# Shaping a nanobody against a DUF4258 domain

The binder covered a surface of strands, loops and a short stretch of helix, where hydrophobic side chains lay among polar and charged ones. The target was a DUF4258 domain-containing protein from Sphingobacteriaceae.

Target sequence: MDFIFSNHALQQINLRNISSKTVERIMENTDQILKQENKLIYQSLIRGDDKDYLIRIFVNHLVDPAVIITAYKTSKINKYL

Starting nanobody: QVQLVETGGGLVQPGGSLKLSCAASGSISSFGTVGWYRQAPGKQRELVATMFRTGATTSEDSVKGRFTISRDNAKNTVYLQMNSLKPEDTAVYYCNAKEGSTSGTQYWGQGTQVTVSS

Predicted starting complex, target first:
């Protein structure tokens, strides 16, 4: 499935120190995909230096190409599985 | 439909080990996520360990280094190796399987009791 970034997503991942290449890698081989209302959440575990993080990527899949809306990382991994 | 059946629980002394098994009656190879939860008396059920379809795993901080999740897709079985058991690990342990990428469907076992006591 082809994806593009919204301008908002590019700003948010830059502010959050998440590279677009990391997001693209997750979209290609995702640990878990959740469905929330009209969105999909692609999320993967990322090993950090001190601790693990979950990167959660919000996607509007009702359009073609699908649009990456935003992404963030969280250390509260178990909350979102 | 998939049914999950846990075995391997029991009474064990502090510092001991147990290996829990979760046998699936249907095909588990299509599930995106498998995991173990536990519920102690008077507490909410909490996630213990998860294995994703990629093979990546995560576990609750209180069990890291002590508990290991694994699975054998040929046997349709998920395992939880529990080492260095503590009294606070006393709980009913539940197996969980969540369907693949776009489904919200998940399946639960009936649970197996683990009691860590002298």
């Amino acid at each position: 499935m082809d994806f593009i970034f919204s301008n908002h997503a590019l700003q948010q991942i830059n502010l959050r120190n998440i590279s677009s290449k990391t997001v693209e890698r997750i979209m290609e081989n995702t640990d878990q995909i959740l469905k929330q209302e009209n969105k999909l959440i692609y999320q993967s575990l990322i090993r950090g230096d001190d601790k693990d993080y979950l990167i959660r990527i919000f996607v509007n899949h009702l359009v073609d190409p699908a649009v990456i809306i935003t992404a963030y990382k969280t250390s509260k991994i178990n909350k979102y599985l | 439909q998939v049914q999950l059946v846990e075995t391997g629980g029991g009474l064990v002394q502090p510092g001991g080990s147990l290996k829990l098994s979760c046998a699936a009656s249907g095909s588990i190879s299509s599930f995106g996520t498998v995991g173990w939860y536990r519920q102690a008396p008077g507490k909410q059920r909490e996630l213990v360990a998860t294995m994703f379809r990629t093979g990546a795993t995560t576990s609750e901080d209180s069990v890291k280094g002590r508990f290991t999740i694994s699975r054998d897709n040929a046997k349709n079985t998920v395992y939880l190796q529990m080492n260095s058991l503590k009294p606070e690990d006393t709980a009913v342990y539940y197996c969980n399987a969540k369907e693949g990428s776009t489904s919200g469907t998940q399946y639960w076992g009936q649970g197996t009791q683990v009691t860590v006591s002298s």

Numbering runs sequentially along each chain, without an antibody scheme. All structures and outcomes were computed, and none was tested experimentally.

Initially, the binder's CDR2 supplied most of the interface. Its Phe52 lay against target Asp31, Gln32 and Leu81, while Arg53 and Thr54 hydrogen-bonded to the target's Thr30 backbone and Asp31, respectively. Each candidate was made from, and compared with, the best design so far, called the parent sequence.

## Candidate 1

In the p.Phe52Gly, p.Ala56Phe variant, the predicted hold on the target was much weaker. Glycine removed the ring that met target Asp31, Gln32 and Leu81, while phenylalanine added bulk where alanine had grazed Asp31. No reliable pose emerged, and either mutation could have been responsible.

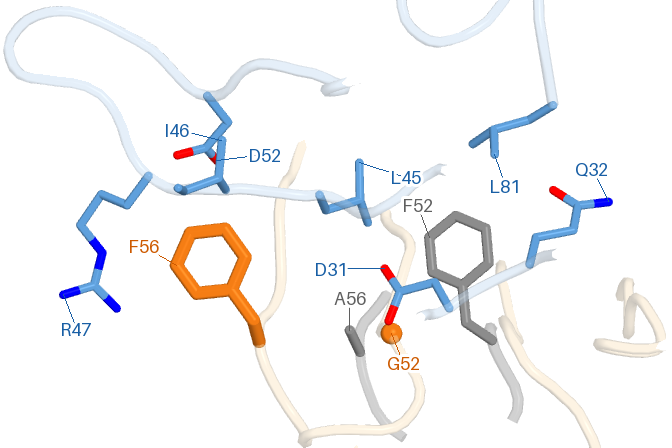
Mutations p.Phe52Gly and p.Ala56Phe near target Asp31, Leu45 and Leu81, with old side chains gray, new ones orange and target residues blue. In every panel, a dashed line is a polar contact in that particular model; only those that persist from model to model count as bonds in the text.

## Candidate 2

The p.Thr33Lys, p.Thr58Gly variant lost considerable predicted affinity. It put a long, charged side chain in CDR1 beside target Gln32 and removed the one resting on target Leu45. The binder could not be placed with confidence.

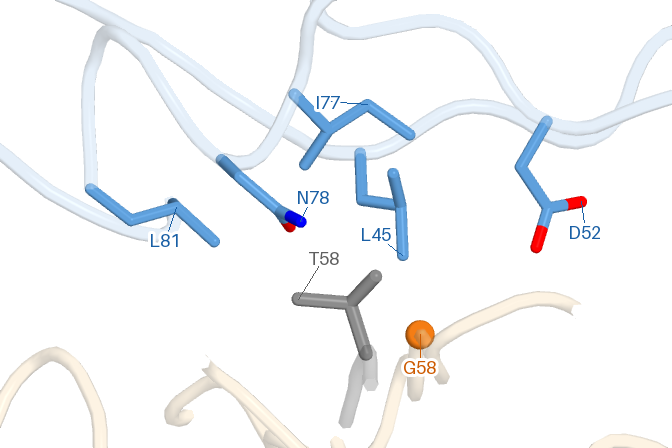
Mutation p.Thr58Gly with target Leu45, Ile77 and Asn78.

## Candidate 3

The computed effect of p.Thr58Ser on binding was strongly unfavorable, and the pose became uncertain. Serine kept threonine's hydroxyl but lacked its methyl group, which may have supported the contact with target Leu45 in this parent sequence.

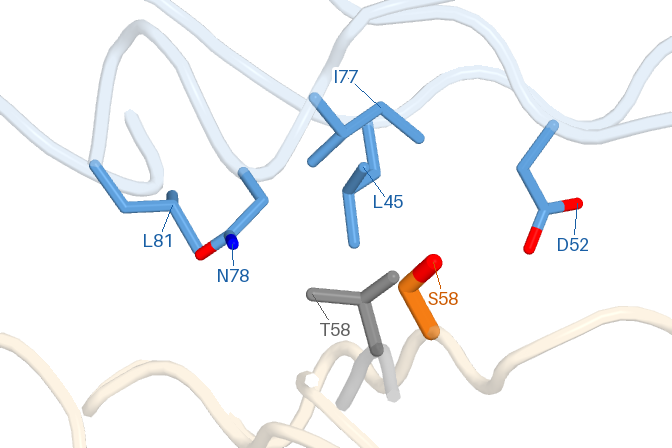
Mutation p.Thr58Ser with target Leu45, Ile77 and Asn78.

## Candidate 4

Once p.Thr50Leu, p.Thr54Val and p.Thr57Ser were made, the binder was expected to grip more loosely. The original threonines had met target Leu81, Asp31 and Leu45, respectively. Valine could not hydrogen-bond to Asp31 as threonine had, but without a dependable pose the cause remained open.

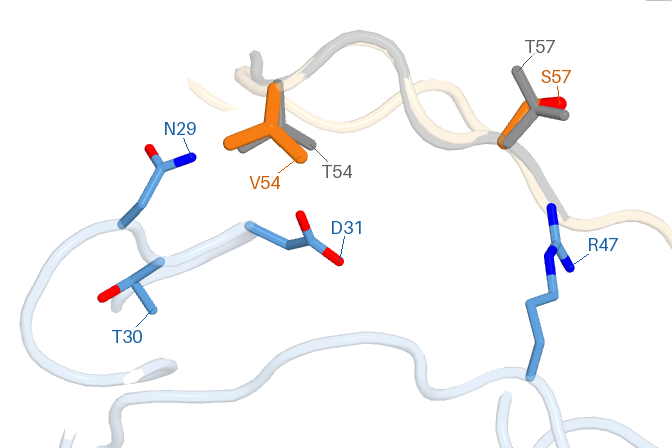
Mutations p.Thr54Val and p.Thr57Ser, laid onto the earlier pose, near target Asp31 and Arg47.

## Candidate 5

Following p.Gly32Tyr and p.Arg53Leu, the binder was predicted to bind far less tightly. Tyrosine added a ring near target Asp31, and leucine lacked the donor groups for arginine's hydrogen bond to the target's Thr30 backbone. No convincing complex resulted.

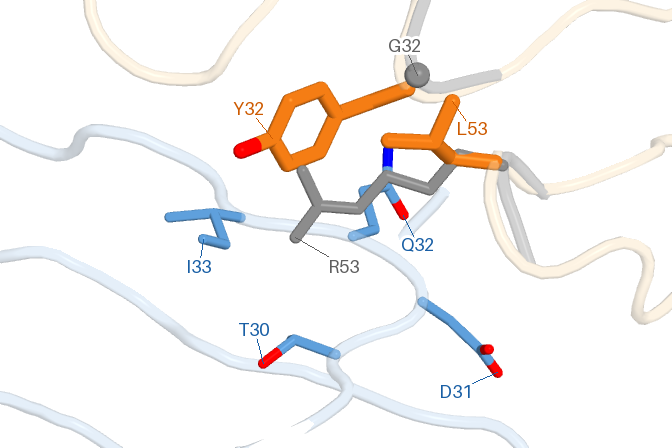
Mutations p.Gly32Tyr and p.Arg53Leu near target Thr30 and Asp31.

## Candidate 6

In modelled binding, p.Thr54Asp, p.Gly55Ile and p.Thr57Glu made the binder far inferior to the parent sequence. Aspartate replaced a hydrogen-bond partner of target Asp31, possibly repelling it. Isolucine at the previously uninvolved position 55 and glutamate near target Leu45 might also have contributed, as the pose was unresolved.

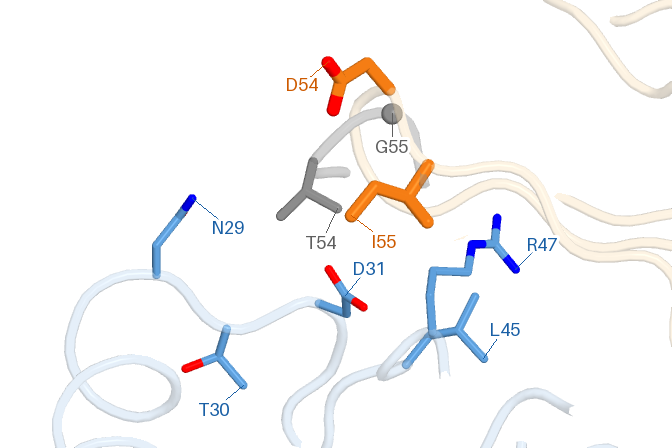
Mutations p.Thr54Asp and p.Gly55Ile, laid onto the earlier pose, near target Asp31 and Arg47.

## Candidate 7

In the p.Thr58Tyr variant, the predicted hold was stronger. Tyrosine kept the contact with target Leu45 and reached Ile77, plausibly covering more hydrophobic surface. Binder Lys64 also gained a salt bridge to target Asp52. This became the parent sequence.

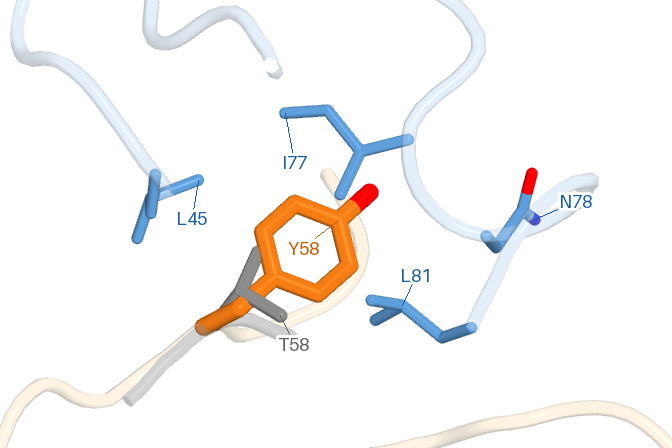
Mutation p.Thr58Tyr with target Leu45 and Ile77.

## Candidate 8

The p.Thr50Ser, p.Ser101Arg variant roughly kept its predicted affinity. Like their predecessors, Ser50 brushed target Leu81 and Arg101 rested against target Ile33. Binder Leu47 and Tyr58 gained contacts around target Asn78 and Leu81 without evident benefit, and the parent sequence stayed.

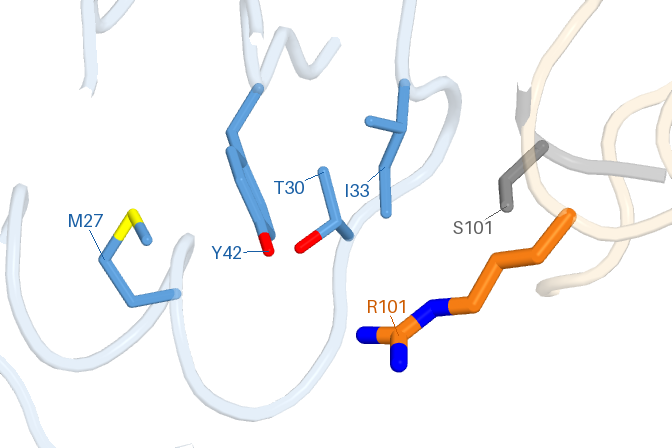
Mutation p.Ser101Arg with target Thr30 and Ile33.

## Candidate 9

The computed effect of p.Ala56Leu, p.Gly100Pro and p.Ser101Thr was favorable. Where alanine had only grazed target Asp31, leucine lay along target Leu45, Ile46 and Arg47. Pro100 newly skimmed target residues 30–33 and may have stiffened CDR3, while Thr101 touched target Ile33 more lightly than serine had.

CDR2's other contacts shifted too. Binder Phe52 traded Gln32 for Leu45, Thr54 released Asp31, and Arg53 hydrogen-bonded to Asn29 and, through its own backbone, to Asp31. All three mutations were carried forward, with the credit undivided.

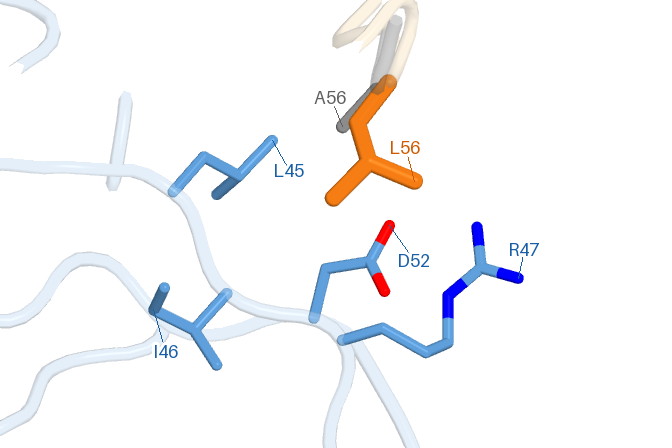
Mutation p.Ala56Leu, with the old binder laid onto the new pose, beside target Leu45, Ile46 and Arg47.

## Candidate 10

Once p.Phe52Leu, p.Arg53Lys and p.Thr101Ile were made, the expected grip was far looser, with no trustworthy pose. Leucine lacked the flat ring that met target Asp31, Leu45 and Leu81, and lysine kept arginine's charge but offered target Asn29 different hydrogen-bonding geometry. Position 101 had been only marginally involved.

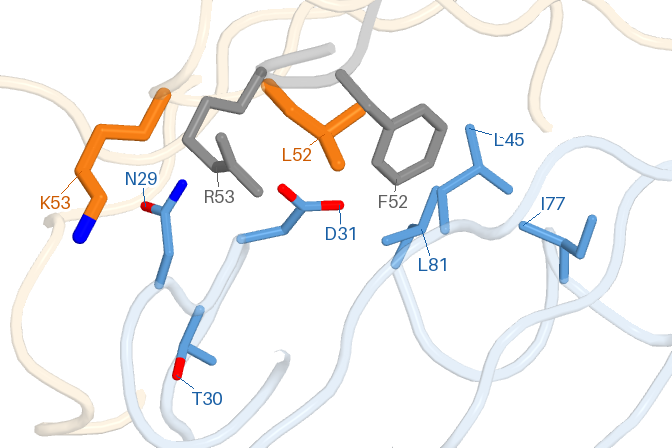
Mutations p.Phe52Leu and p.Arg53Lys near target Asn29, Asp31, Leu45 and Leu81.

## Candidate 11

Following p.Tyr58Ser and p.Thr102Ile, the binder was predicted to bind more tightly, and both were retained. Tyrosine had been lying against target Ile77 and Asn78; serine instead hydrogen-bonded to Asn78, as did the backbone of binder Ser59. The more hydrophobic Ile102 kept threonine's contact with target Leu40 and added Ile33. Binder Leu56 also reached target Asp52.

Ser58 had fared poorly in candidate 3, so its value probably depended on the surrounding mutations.

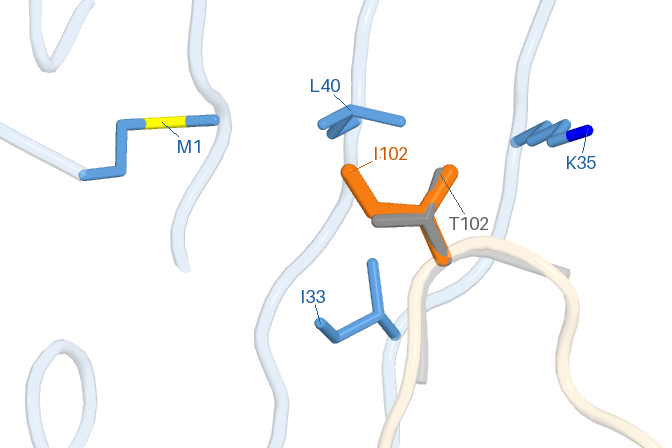
Mutation p.Thr102Ile with target Ile33 and Leu40.

## Candidate 12

In modelled binding, p.Leu56Asn left the binder far inferior to the parent sequence. Asparagine retained target Leu45 but lost Ile46, Arg47 and Asp52. Since the two side chains are similar in size, leucine's nonpolar character probably mattered.

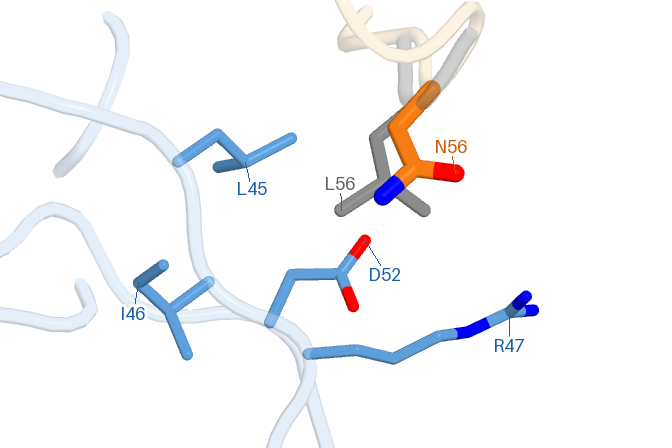
Mutation p.Leu56Asn with target Leu45, Ile46, Arg47 and Asp52.

## Candidate 13

In the p.Thr33Asn, p.Phe52Val variant, the predicted hold was much weaker. Valine still met target Asp31 and Leu45 but fell short of Leu81, and Asn33 made only glancing contacts. Binder Arg53 lost Asp31 while gaining a hydrogen bond to the Thr30 backbone, and Leu56 lost target Asp52, suggesting a wider disturbance of CDR2.

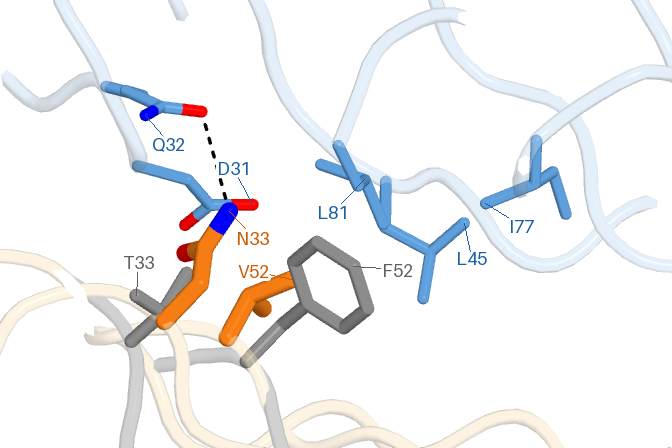
Mutations p.Phe52Val and p.Thr33Asn with target Asp31, Leu45 and Leu81.

## Candidate 14

The p.Thr33Phe, p.Thr54Ser, p.Ser58Gly variant lost much predicted affinity. Phe33 gained contact with target Gln32 and Ser54 still brushed target Leu45, but glycine gave up the hydrogen bond to target Asn78. Binder Thr50 lost Leu81, and Arg53 again exchanged Asp31 for the Thr30 backbone. These losses apparently outweighed the added ring.

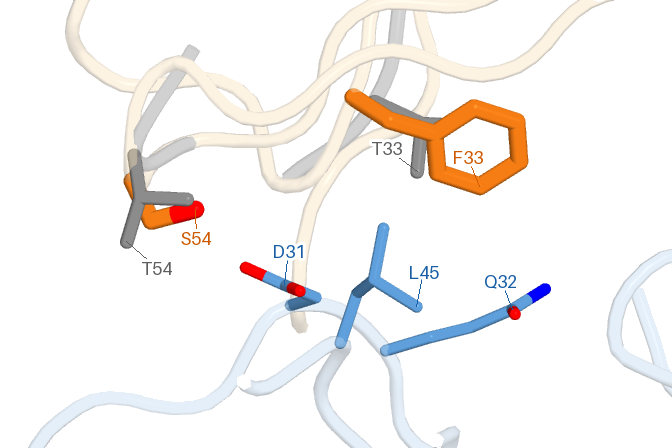
Mutations p.Thr33Phe and p.Thr54Ser with target Asp31, Gln32 and Leu45.

## Candidate 15

The computed effect of p.Leu56Ile, p.Ser58Thr and p.Pro100Gly was strongly unfavorable, leaving the pose in doubt. The first two introduced branching near the backbone, beside target Leu45 and Asn78, while glycine removed the ring resting on target Thr30. Their effects could not be separated.

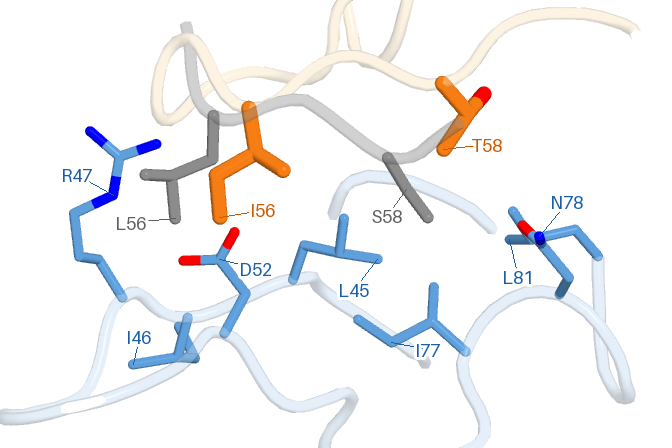
Mutations p.Leu56Ile and p.Ser58Thr with target Leu45, Arg47 and Asn78.

## Candidate 16

Once p.Arg53Asn was made, the expected grip was far looser. The hydrogen bonds to target Asn29 and Asp31 disappeared, leaving a faint touch on Asp31, and binder Leu56 lost target Asp52. Polarity alone seemed insufficient without arginine's reach and guanidinium group.

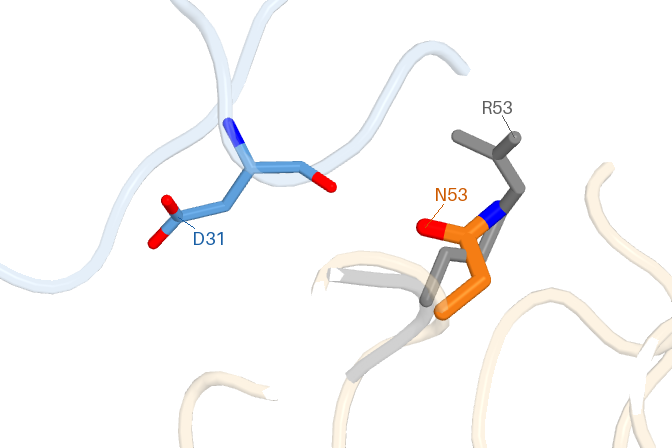
Mutation p.Arg53Asn, with the old binder laid onto the new pose, beside target Asp31.

## Candidate 17

Following p.Leu56Tyr, the binder was predicted to bind far less tightly. The ring met target Leu45 and Arg47 but lost Ile46 and Asp52. Alongside the asparagine result, this suggested a preference for leucine's aliphatic shape.

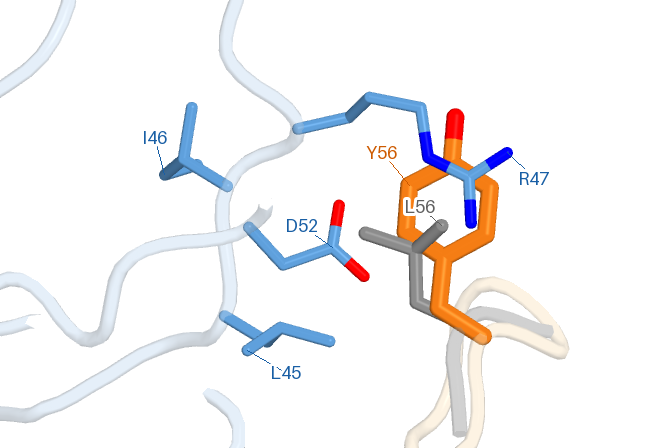
Mutation p.Leu56Tyr with target Leu45, Ile46, Arg47 and Asp52.

## The resulting design

Candidate 11 was best overall, with a confidently modelled interface and far better predicted binding than the start. It carried p.Ala56Leu, p.Thr58Ser, p.Gly100Pro, p.Ser101Thr and p.Thr102Ile.

Final nanobody: QVQLVETGGGLVQPGGSLKLSCAASGSISSFGTVGWYRQAPGKQRELVATMFRTGLTSSEDSVKGRFTISRDNAKNTVYLQMNSLKPEDTAVYYCNAKEPTISGTQYWGQGTQVTVSS

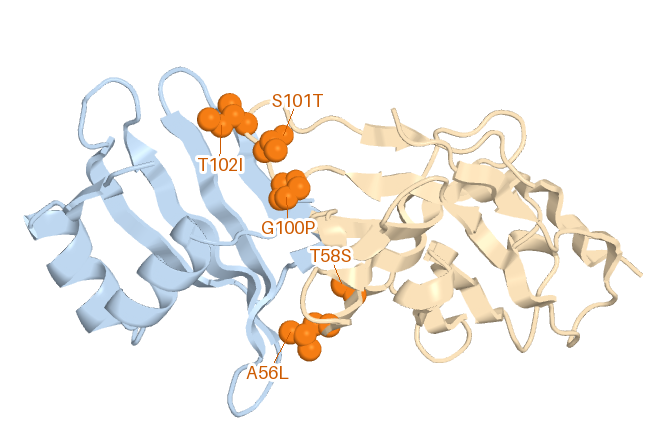
The final complex, with the target pale blue, the binder pale orange and side chains differing from the start as orange spheres.

## What this target wants

The predictions favored an interface centered on CDR2. Single mutations gave the clearest support to binder Leu56, a nonpolar side chain along target Leu45, Ile46, Arg47 and Asp52, and to Arg53, a long hydrogen-bond donor at target Asn29 and Asp31. The aromatic Phe52, spanning target Asp31, Leu45 and Leu81, also appeared important, although it was never changed alone.

Position 58 depended on context: tyrosine helped in the starting design, whereas serine, hydrogen-bonding to target Asn78, suited the final one. Binder Leu47 and Ser59 also met Asn78, and Thr50 met Leu81. In CDR3, the favored combination placed Pro100 against target Thr30 and hydrophobic Ile102 against target Ile33 and Leu40.

The predictions argued against asparagine or tyrosine at binder position 56 and asparagine at 53. Less directly, they discouraged other replacements of Arg53, smaller residues at 52, glycine at 58 and added acidic residues in CDR2.